User: The target is a hemerythrin-like domain-containing protein from Bacillales: MSGPSLRKLEAHRSIHHGAFVEAKRLTELLETLYTDGRYEHAAEVADALAEHWEKRIIAHAEAEEEGFYREKAEERKELSETIAQLKRDHDMMRTLIAEIRQRLSEQIDREVLTRFHALLHINRIHSADEEALLF

The starting binder is an antibody Fv: VH: QVQLQESGPGLVKPSQTLSLTCSFSGFSLSSGFIRVGWIRQPSGKGLEWLAHIYRRGTAYYNPSLKSRLTISKDTSKNQVSLKITSVTAADTAVYFCAHGRIYEDYIGYWGQGTLVTVSS VL: DIQMTQSTSSLSASVGDRVTITCRASQSISSNVNWYQQKPGKAVKLLIYYNDNLASGVPSRFSGSGSGTDYTLTISSLQQEDFATYFCQQSDLDLTTFGQGTKLEIK

Structure prediction before any mutation:
């Protein structure tokens, strides 16, 4: 999910869309299970969704920071502030995921779901900004 | 490539415990996305779902058999096991392990099955 | 506690025929029915999920339909490789039941 494909807009959009759709689907399932009082099953889904964020979305963000963002800032120095703001989005997502993991170590609650919804919104805004401003 | 391989005793005497193991390749039981289960088929008959288990150990069982079933996993060996206690001739069947994703209501991959016969 | 009934245990047909296999739920369900194909010596294969969605790699001659208590699998033009046993399944994330199966045999 990293390397040359991150430099082309169409490939970048495809990676973002796929990861977002999976996250949204799992968040919707989690909401249903939690609302129905099926907390053990909800915890299974929340664990899977946290893994999805860690492995499919945050790892992508780290690859961007180590390569694509550095290259863009060097090519066009006027983008340095924009890239810092995009990195800040990644920091917010990492913070929310860490908070989710801490809460899940005890039990699932509404605060876990709230944070997953926040991740969806932050990711959507971040992806749109990245695609519009760096390409 | 997801692949599932059942392993079982072949022959078990009545009243004993039947133990089955499913080994996997092409995915890891440490992934939160997976669900693994067991289905059986008596000769010439239909399919009967037995149990499935998720990564954290949450398990679900066929209500009619629940008192005799235990499903468990060994993540380090990438294996899932099923035990059926107090077996009778009615437990003679081909046993399949099965794989699906946590958010899917259907079974995506099946093993080839292993025949277990309960006979004195 | 939902039971799935395939009242026809065996069905004879010829290559080229249109075949319909039925499955009835003991109570109305939300179209959460899946269809599987089983051939001797081969792994069971998913054909149709959630009533009418074709699984990857399955020929378009297969289709599913239905609502309420009555669900069908249709093969629009039977091929030699389609002679097999077909199972319906009602699915819920935590509980699943199968029909008894319908064996499709060459006439």
């Amino acid at each position: 999910m990293s390397g040359p494909s991150l430099r082309k807009l169409e490939a970048h959009r495809s990676i973002h869309h796929g990861a977002f759709v999976e996250a949204k689907r799992l968040t919707e399932l989690l909401e249903t299970l939690y609302t129905d009082g099926r907390y053990e099953h909800a915890a299974e889904v929340a664990d899977a969704l946290a893994e999805h964020w860690e492995k499919r979305i945050i790892a992508h963000a780290e690859a961007e920071e180590e390569g694509f963002y550095r290259e863009k800032a060097e090519e066009r120095k006027e983008l340095s502030e924009t890239i810092a703001q995009l990195k800040r989005d990644h920091d917010m997502m990492r913070t929310l995921i860490a908070e989710i993991r801490q809460r899940l170590s005890e039990q699932i609650d509404r605060e876990v779901l709230t944070r997953f919804h926040a991740l969806l919104h932050i990711n959507r805004i971040h992806s749109a900004d990245e695609e519009a401003l760096l390409f | 490539q997801v692949q599932l391989q059942e392993s079982g005793p072949g022959l078990v005497k009545p009243s004993q415990t039947l133990s089955l193991t499913c080994s996997f390749s092409g995915f890891s039981l440490s992934s939160g996305f997976i669900r693994v289960g067991w289905i059986r088929q008596p000769s010439g008959k239909g399919l009967e779902w037995l149990a499935h288990i998720y990564r954290r150990g949450t398990a679900y069982y066929n209500p009619s058999l629940k008192s005799r079933l235990t499903i468990s996993k060994d993540t380090s060996k990438n294996q899932v096991s099923l035990k059926i206690t107090s077996v009778t001739a009615a437990d003679t069947a081909v046993y399949f392990c099965a794989h699906g994703r946590i958010y899917e209501d259907y079974i995506g991959y099946w093993g080839q099955g292993t025949l277990v016969t309960v006979s004195s | 506690d939902i039971q799935m009934t395939q009242s026809t245990s065996s069905l004879s047909a010829s290559v080229g025929d249109r075949v319909t296999i039925t499955c009835r739920a003991s109570q109305s369900i939300s179209s959460n029915v899946n269809w599987y194909q089983q051939k001797p010596g081969k792994a069971v294969k998913l054909l149709i999920y959630y009533n009418d969605n074709l699984a990857s790699g399955v020929p378009s001659r297969f289709s599913g339909s239905g609502s309420g208590t009555d669900y069908t699998l249709t093969i629009s033009s039977l091929q030699q490789e389609d002679f097999a046993t077909y199972f319906c399944q009602q699915s819920d994330l935590d509980l699943t039941t199968f029909g008894q199966g319908t064996k499709l045999e060459i006439k």

What is the site like?

Expert: It is a mostly helical surface. Acidic target residues such as E22, E44, D47 and E51 lie among hydrophobic ones such as L26, L29 and A48, along with R25, H41 and, in a loop, R38. The structures here are computed, and each mutation's effect is inferred from the predicted interface rather than measured. Binder residues carry VH or VL and are numbered sequentially along each chain, not by an antibody scheme.

User: In what direction, if any, would VH T58Y move predicted binding?

Expert: Downward. The mutation replaces a small hydroxyl-bearing side chain in CDR-H2 with a large aromatic one. Neither this design nor the starting one is placed reliably on the target, so no contacts can explain the loss. The starting design remains the parent, meaning the best so far, on which the next mutation is made.

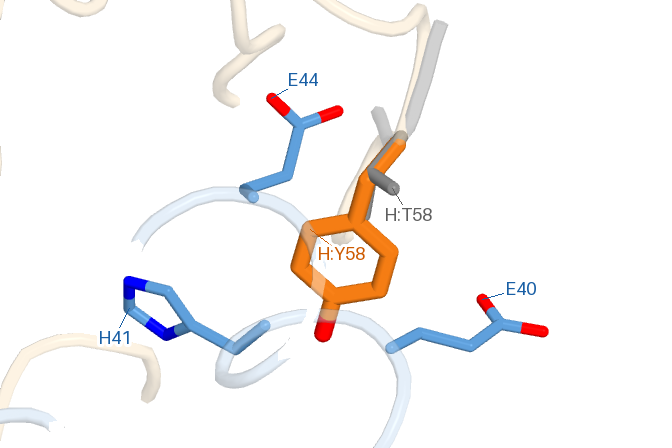
VH T58Y near target E40, H41 and E44, with the old side chain gray, the new one orange and target residues blue. Here and below, any dashes link polar atoms that lie close in one sampled model; some don't hold up in repeat predictions, and the text doesn't count them.

User: Is VH Y60R predicted to bind more strongly than the parent?

Expert: No, the prediction is weaker. This CDR-H2 position trades an aromatic ring for a flexible, positively charged side chain. The binding mode is uncertain before and after, leaving the cause open, and the parent stays.

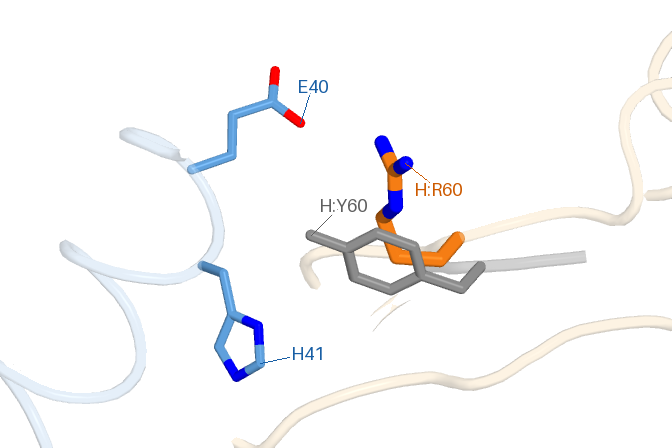
VH Y60R with target E40 and H41.

User: Is the VL L93E design expected to be a stronger binder?

Expert: No, it is expected to be weaker. A hydrophobic leucine in CDR-L3 becomes an acid. Again there is no dependable placement from which to read a reason, and the leucine is retained.

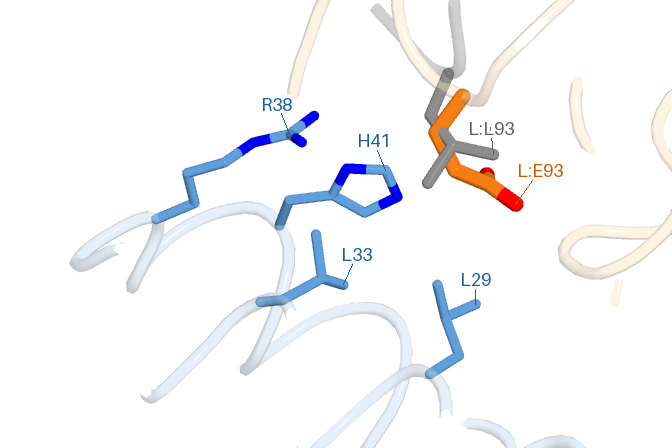
VL L93E with target L29, L33, R38 and H41.

User: Which way, if at all, does VH I102V move computed binding?

Expert: Upward. With this CDR-H3 side chain shorter by a carbon, the Fv takes up a defined position, and the valine rests against target E44. Both residues are hydrophobic and branched near the backbone, so a better steric fit is a plausible reason, though isoleucine offers no reliable contacts for comparison. This design becomes the parent.

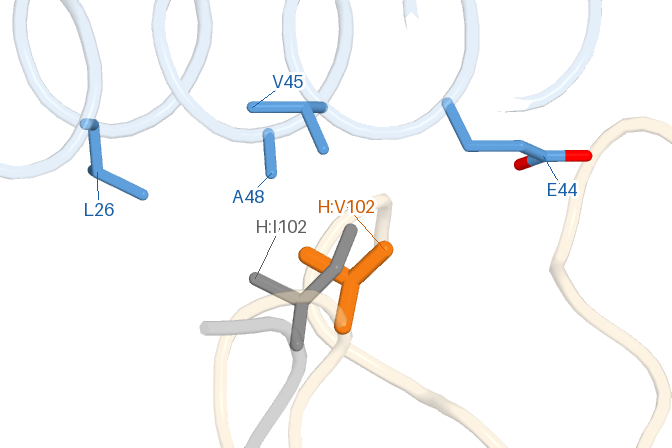
VH I102V with target L26, E44, V45 and A48.

User: Is VH Y103D modelled as a stronger binder than this parent?

Expert: Yes, it is modelled as stronger. The CDR-H3 tyrosine hydrogen-bonds to target E22 and lies against L26. Aspartate keeps the L26 contact and forms a salt bridge with target R25. Backbone hydrogen bonds also appear between VH V102 and target H41, and between VL D92 and target R38.

These gains apparently outweigh the like charges brought together, with VH D103 near target E22 and VH R101 near target R25. The mutation is carried forward.

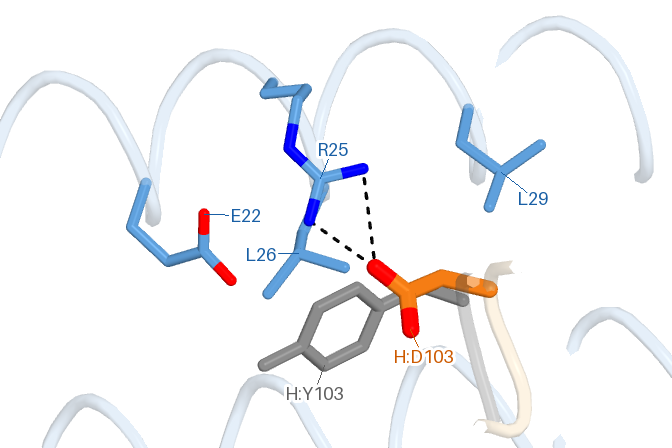
VH Y103D with target E22, R25, L26 and L29.

User: Does VH D103E give a stronger predicted binder?

Expert: No, a far weaker one in the prediction. Glutamate keeps the charge and adds a methylene, yet the Fv no longer has a well-defined placement. Aspartate's salt bridge to target R25 may depend on its exact reach, since negative charge alone is not enough. VH D103 stays.

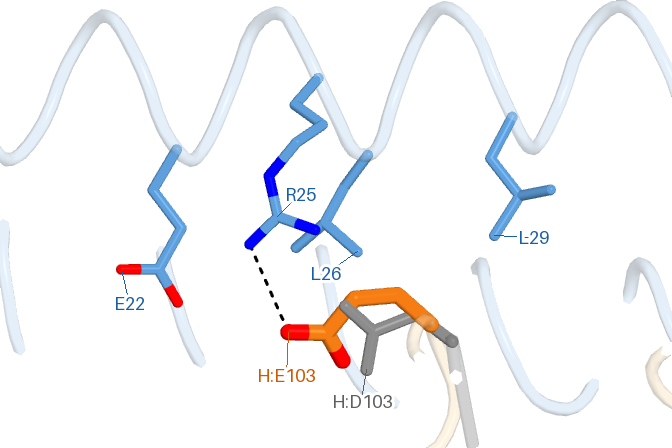
VH D103E with target E22, R25, L26 and L29.

User: In what direction, if any, would VH F33Q shift modelled binding?

Expert: Downward. In CDR-H1, phenylalanine sits against target L26, A48 and H52. Glutamine still touches A48 and hydrogen-bonds to its backbone, but loses L26 and H52. The polar bond seems a poor exchange for the ring's broad nonpolar surface, and the parent is unchanged.

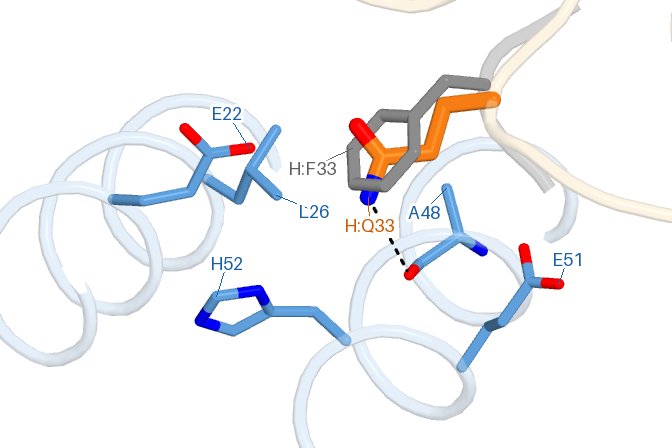
VH F33Q with target L26, A48, H52 and their neighbours.

User: Is VH D103T expected to bind more strongly than the parent?

Expert: No, its expected binding is much weaker. Threonine contacts target L26 and L29 but cannot form the salt bridge to R25. Even removing the close approach of VH R101 to target R25 does not compensate. Aspartate and the original tyrosine each find a polar partner, which suggests that packing alone is insufficient here. The aspartate is kept.

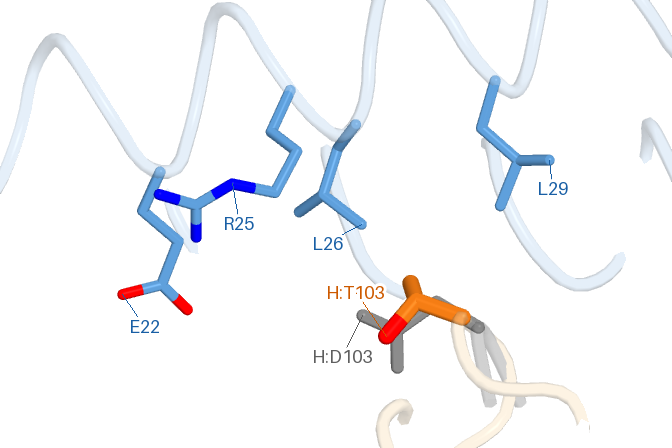
VH D103T with target E22, R25, L26 and L29.

User: Is the VH R55Y design computed to be a stronger binder?

Expert: No, it is computed to be weaker. This CDR-H2 arginine forms salt bridges with target D47 and E51 and a backbone hydrogen bond to E44, although it also lies near the positive target R101. With tyrosine the Fv docks differently, and the new residue hydrogen-bonds to target D89. The charge pairing probably helps hold the Fv on the acidic helix. The parent stands.

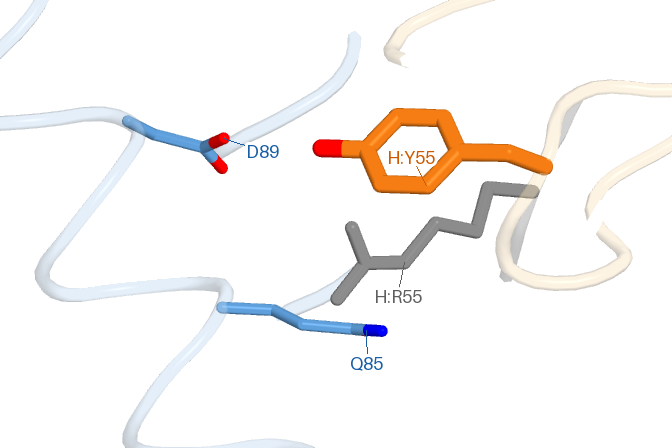
VH R55Y with target Q85 and D89, the old binder overlaid on the new pose.

User: Which way, if any, does VH S31Y move predicted binding?

Expert: Downward. The CDR-H1 serine only grazes target E51, and the much larger tyrosine merely brushes E51 and K55. VH R55 gains a hydrogen bond to the backbone of target D47, so the contacts do not explain the decline. Serine stays.

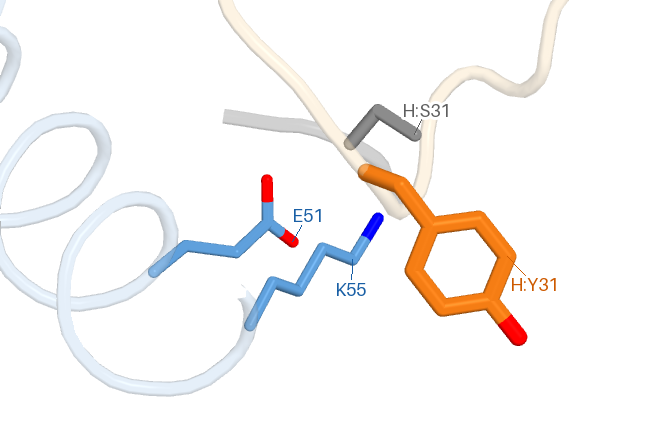
VH S31Y with target E51 and K55.

User: Is VH R56M a stronger binder than the parent in the predictions?

Expert: No, it is predicted to be far weaker. The CDR-H2 arginine lies along target A43, E44 and D47, makes a backbone hydrogen bond to E44, and hydrogen-bonds to the backbone of target L104. With methionine the Fv sits differently, and this residue meets target Q85, D129 and L133.

Methionine is long and flexible too, but lacks the charged, hydrogen-donating tip that likely suits the acidic patch. The mutation is dropped.

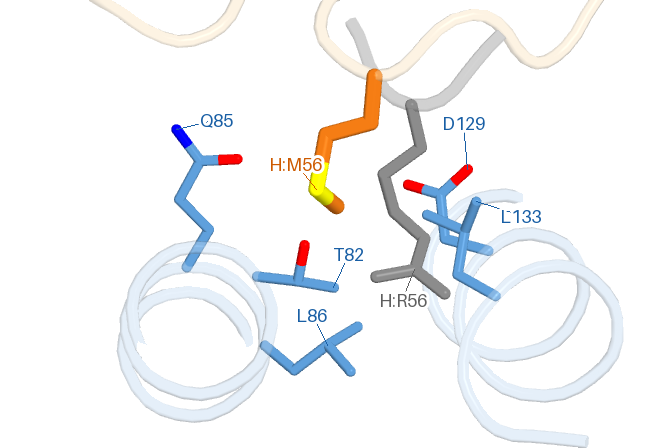
VH R56M with target Q85, D129, L133 and nearby residues, the old binder overlaid on the new pose.

User: Is the VH F33L design modelled as a stronger binder?

Expert: No, it is modelled as much weaker. Leucine preserves the contacts with target L26 and A48 but loses H52. It is still hydrophobic, so the result, together with glutamine's, points to the ring's size or flat shape. Phenylalanine remains.

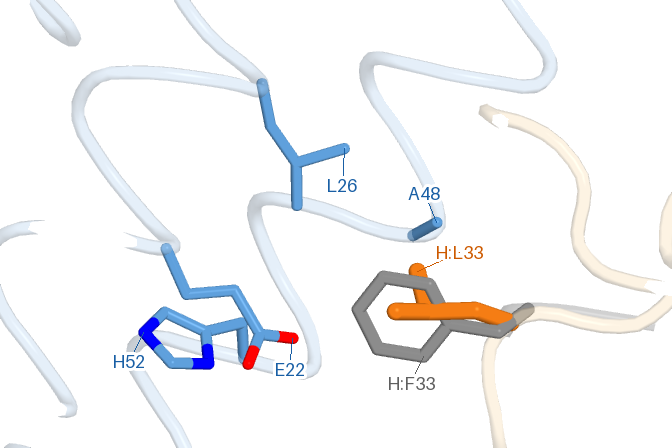
VH F33L with target E22, L26, A48 and H52.

User: In what direction, if any, would VL L93W move expected binding?

Expert: Upward. The CDR-L3 leucine touches target H41, while tryptophan spans both H41 and L29. Next door, VL D92 gains a salt bridge with target R38, although VH F33 loses its contact with target H52. The broad indole and the new charge pair may both contribute. This design is the new parent.

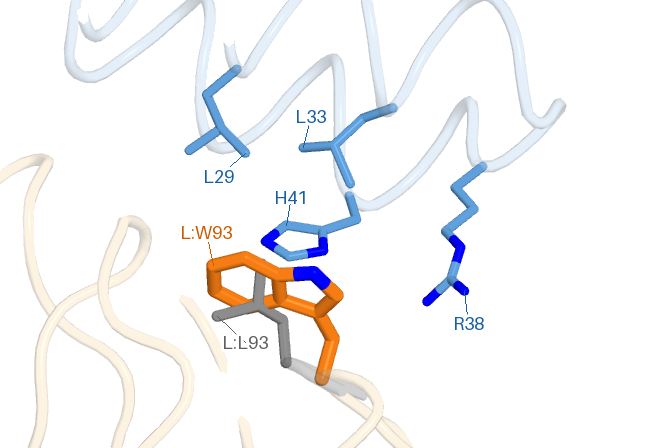
VL L93W with target L29, L33, R38 and H41.

User: Is VL D52S predicted to be stronger than that parent?

Expert: No, predicted binding is about equivalent. Neither aspartate nor serine at this CDR-L2 position keeps up any contact with the target, which may be why removing the charge matters little. The mutation is not carried forward.

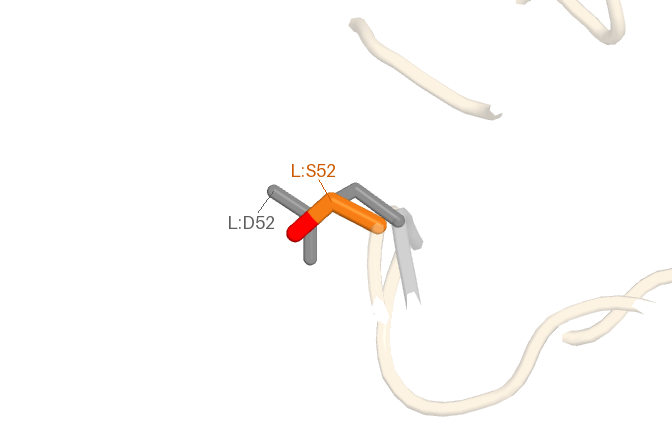
VL D52S, with no target residue close enough to draw.

User: With VL W93 in place, does VH F33L give a stronger computed binder?

Expert: No, computed binding is weaker, though the drop is less severe than before. In this parent, phenylalanine rests on target L26 and A48, whereas leucine only skims A48. Target H52 is already out of contact, so losing it is unlikely to be the whole reason leucine fares badly. The ring seems to fill this space better, and it stays.

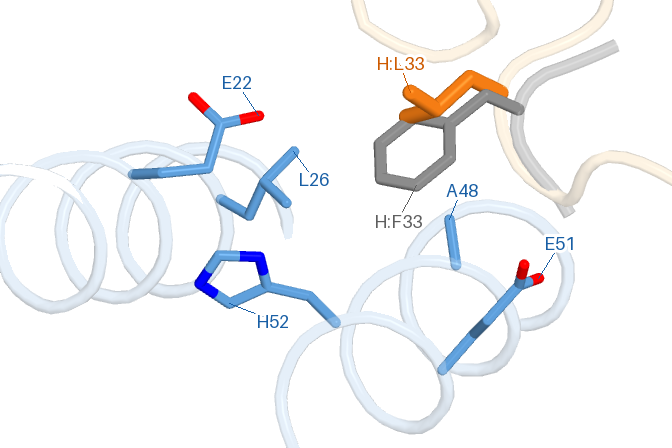
VH F33L with target E22, L26, A48, E51 and H52.

User: Which way, if at all, would VL S30G move predicted binding?

Expert: In neither direction, as the prediction stays about level. Glycine removes a small side chain from CDR-L1 and allows more backbone freedom, but neither residue engages the target consistently. The parent keeps its serine.

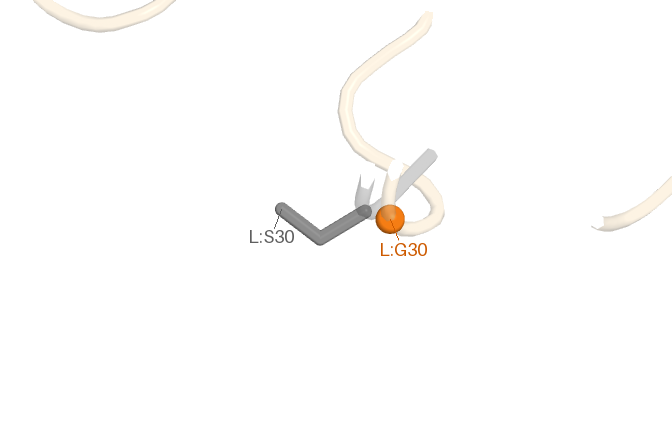
VL S30G, with no target residue near enough to show.

User: Which design comes out best overall?

Expert: The one carrying VH I102V/Y103D and VL L93W: VH: QVQLQESGPGLVKPSQTLSLTCSFSGFSLSSGFIRVGWIRQPSGKGLEWLAHIYRRGTAYYNPSLKSRLTISKDTSKNQVSLKITSVTAADTAVYFCAHGRVDEDYIGYWGQGTLVTVSS VL: DIQMTQSTSSLSASVGDRVTITCRASQSISSNVNWYQQKPGKAVKLLIYYNDNLASGVPSRFSGSGSGTDYTLTISSLQQEDFATYFCQQSDWDLTTFGQGTKLEIK

Its predicted binding is far better than the starting design's, although confidence in the modelled interface is only moderate.

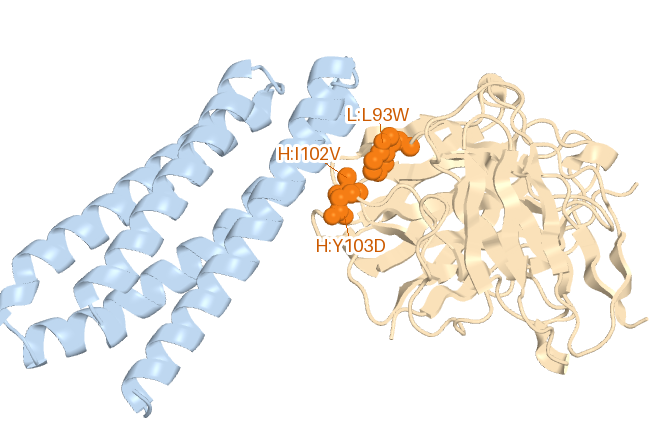
The whole final complex, with the target pale blue, the binder pale orange and the side chains of VH I102V/Y103D and VL L93W as orange spheres.

User: What does this target want from a binder?

Expert: The predictions favor positive, hydrogen-bonding side chains against the acidic helix. VH R55 pairs with target D47 and E51, while VH R56 lies across target A43, E44 and D47. Nearby, VH T58 hydrogen-bonds to target E44, and VH Y54 rests on target H41 and E44.

Opposite the target's R25 and R38, they favor aspartates, at VH 103 and VL 92 respectively, though the latter is supported by contacts alone. Packing positions appear sensitive to shape: a compact valine at VH 102 against target E44 and V45, phenylalanine at VH 33 over target L26 and A48, and tryptophan at VL 93 across target L29 and H41.

The predictions disfavor trading the CDR-H2 arginines for the neutral residues tried, lengthening or neutralizing VH D103, and replacing the VH F33 ring with leucine or glutamine. VH S31Y, VH T58Y, VH Y60R and VL L93E also lower predicted binding, without a clear structural cause. The mutations at VL 30 and VL 52, which lack lasting target contacts, make little predicted difference.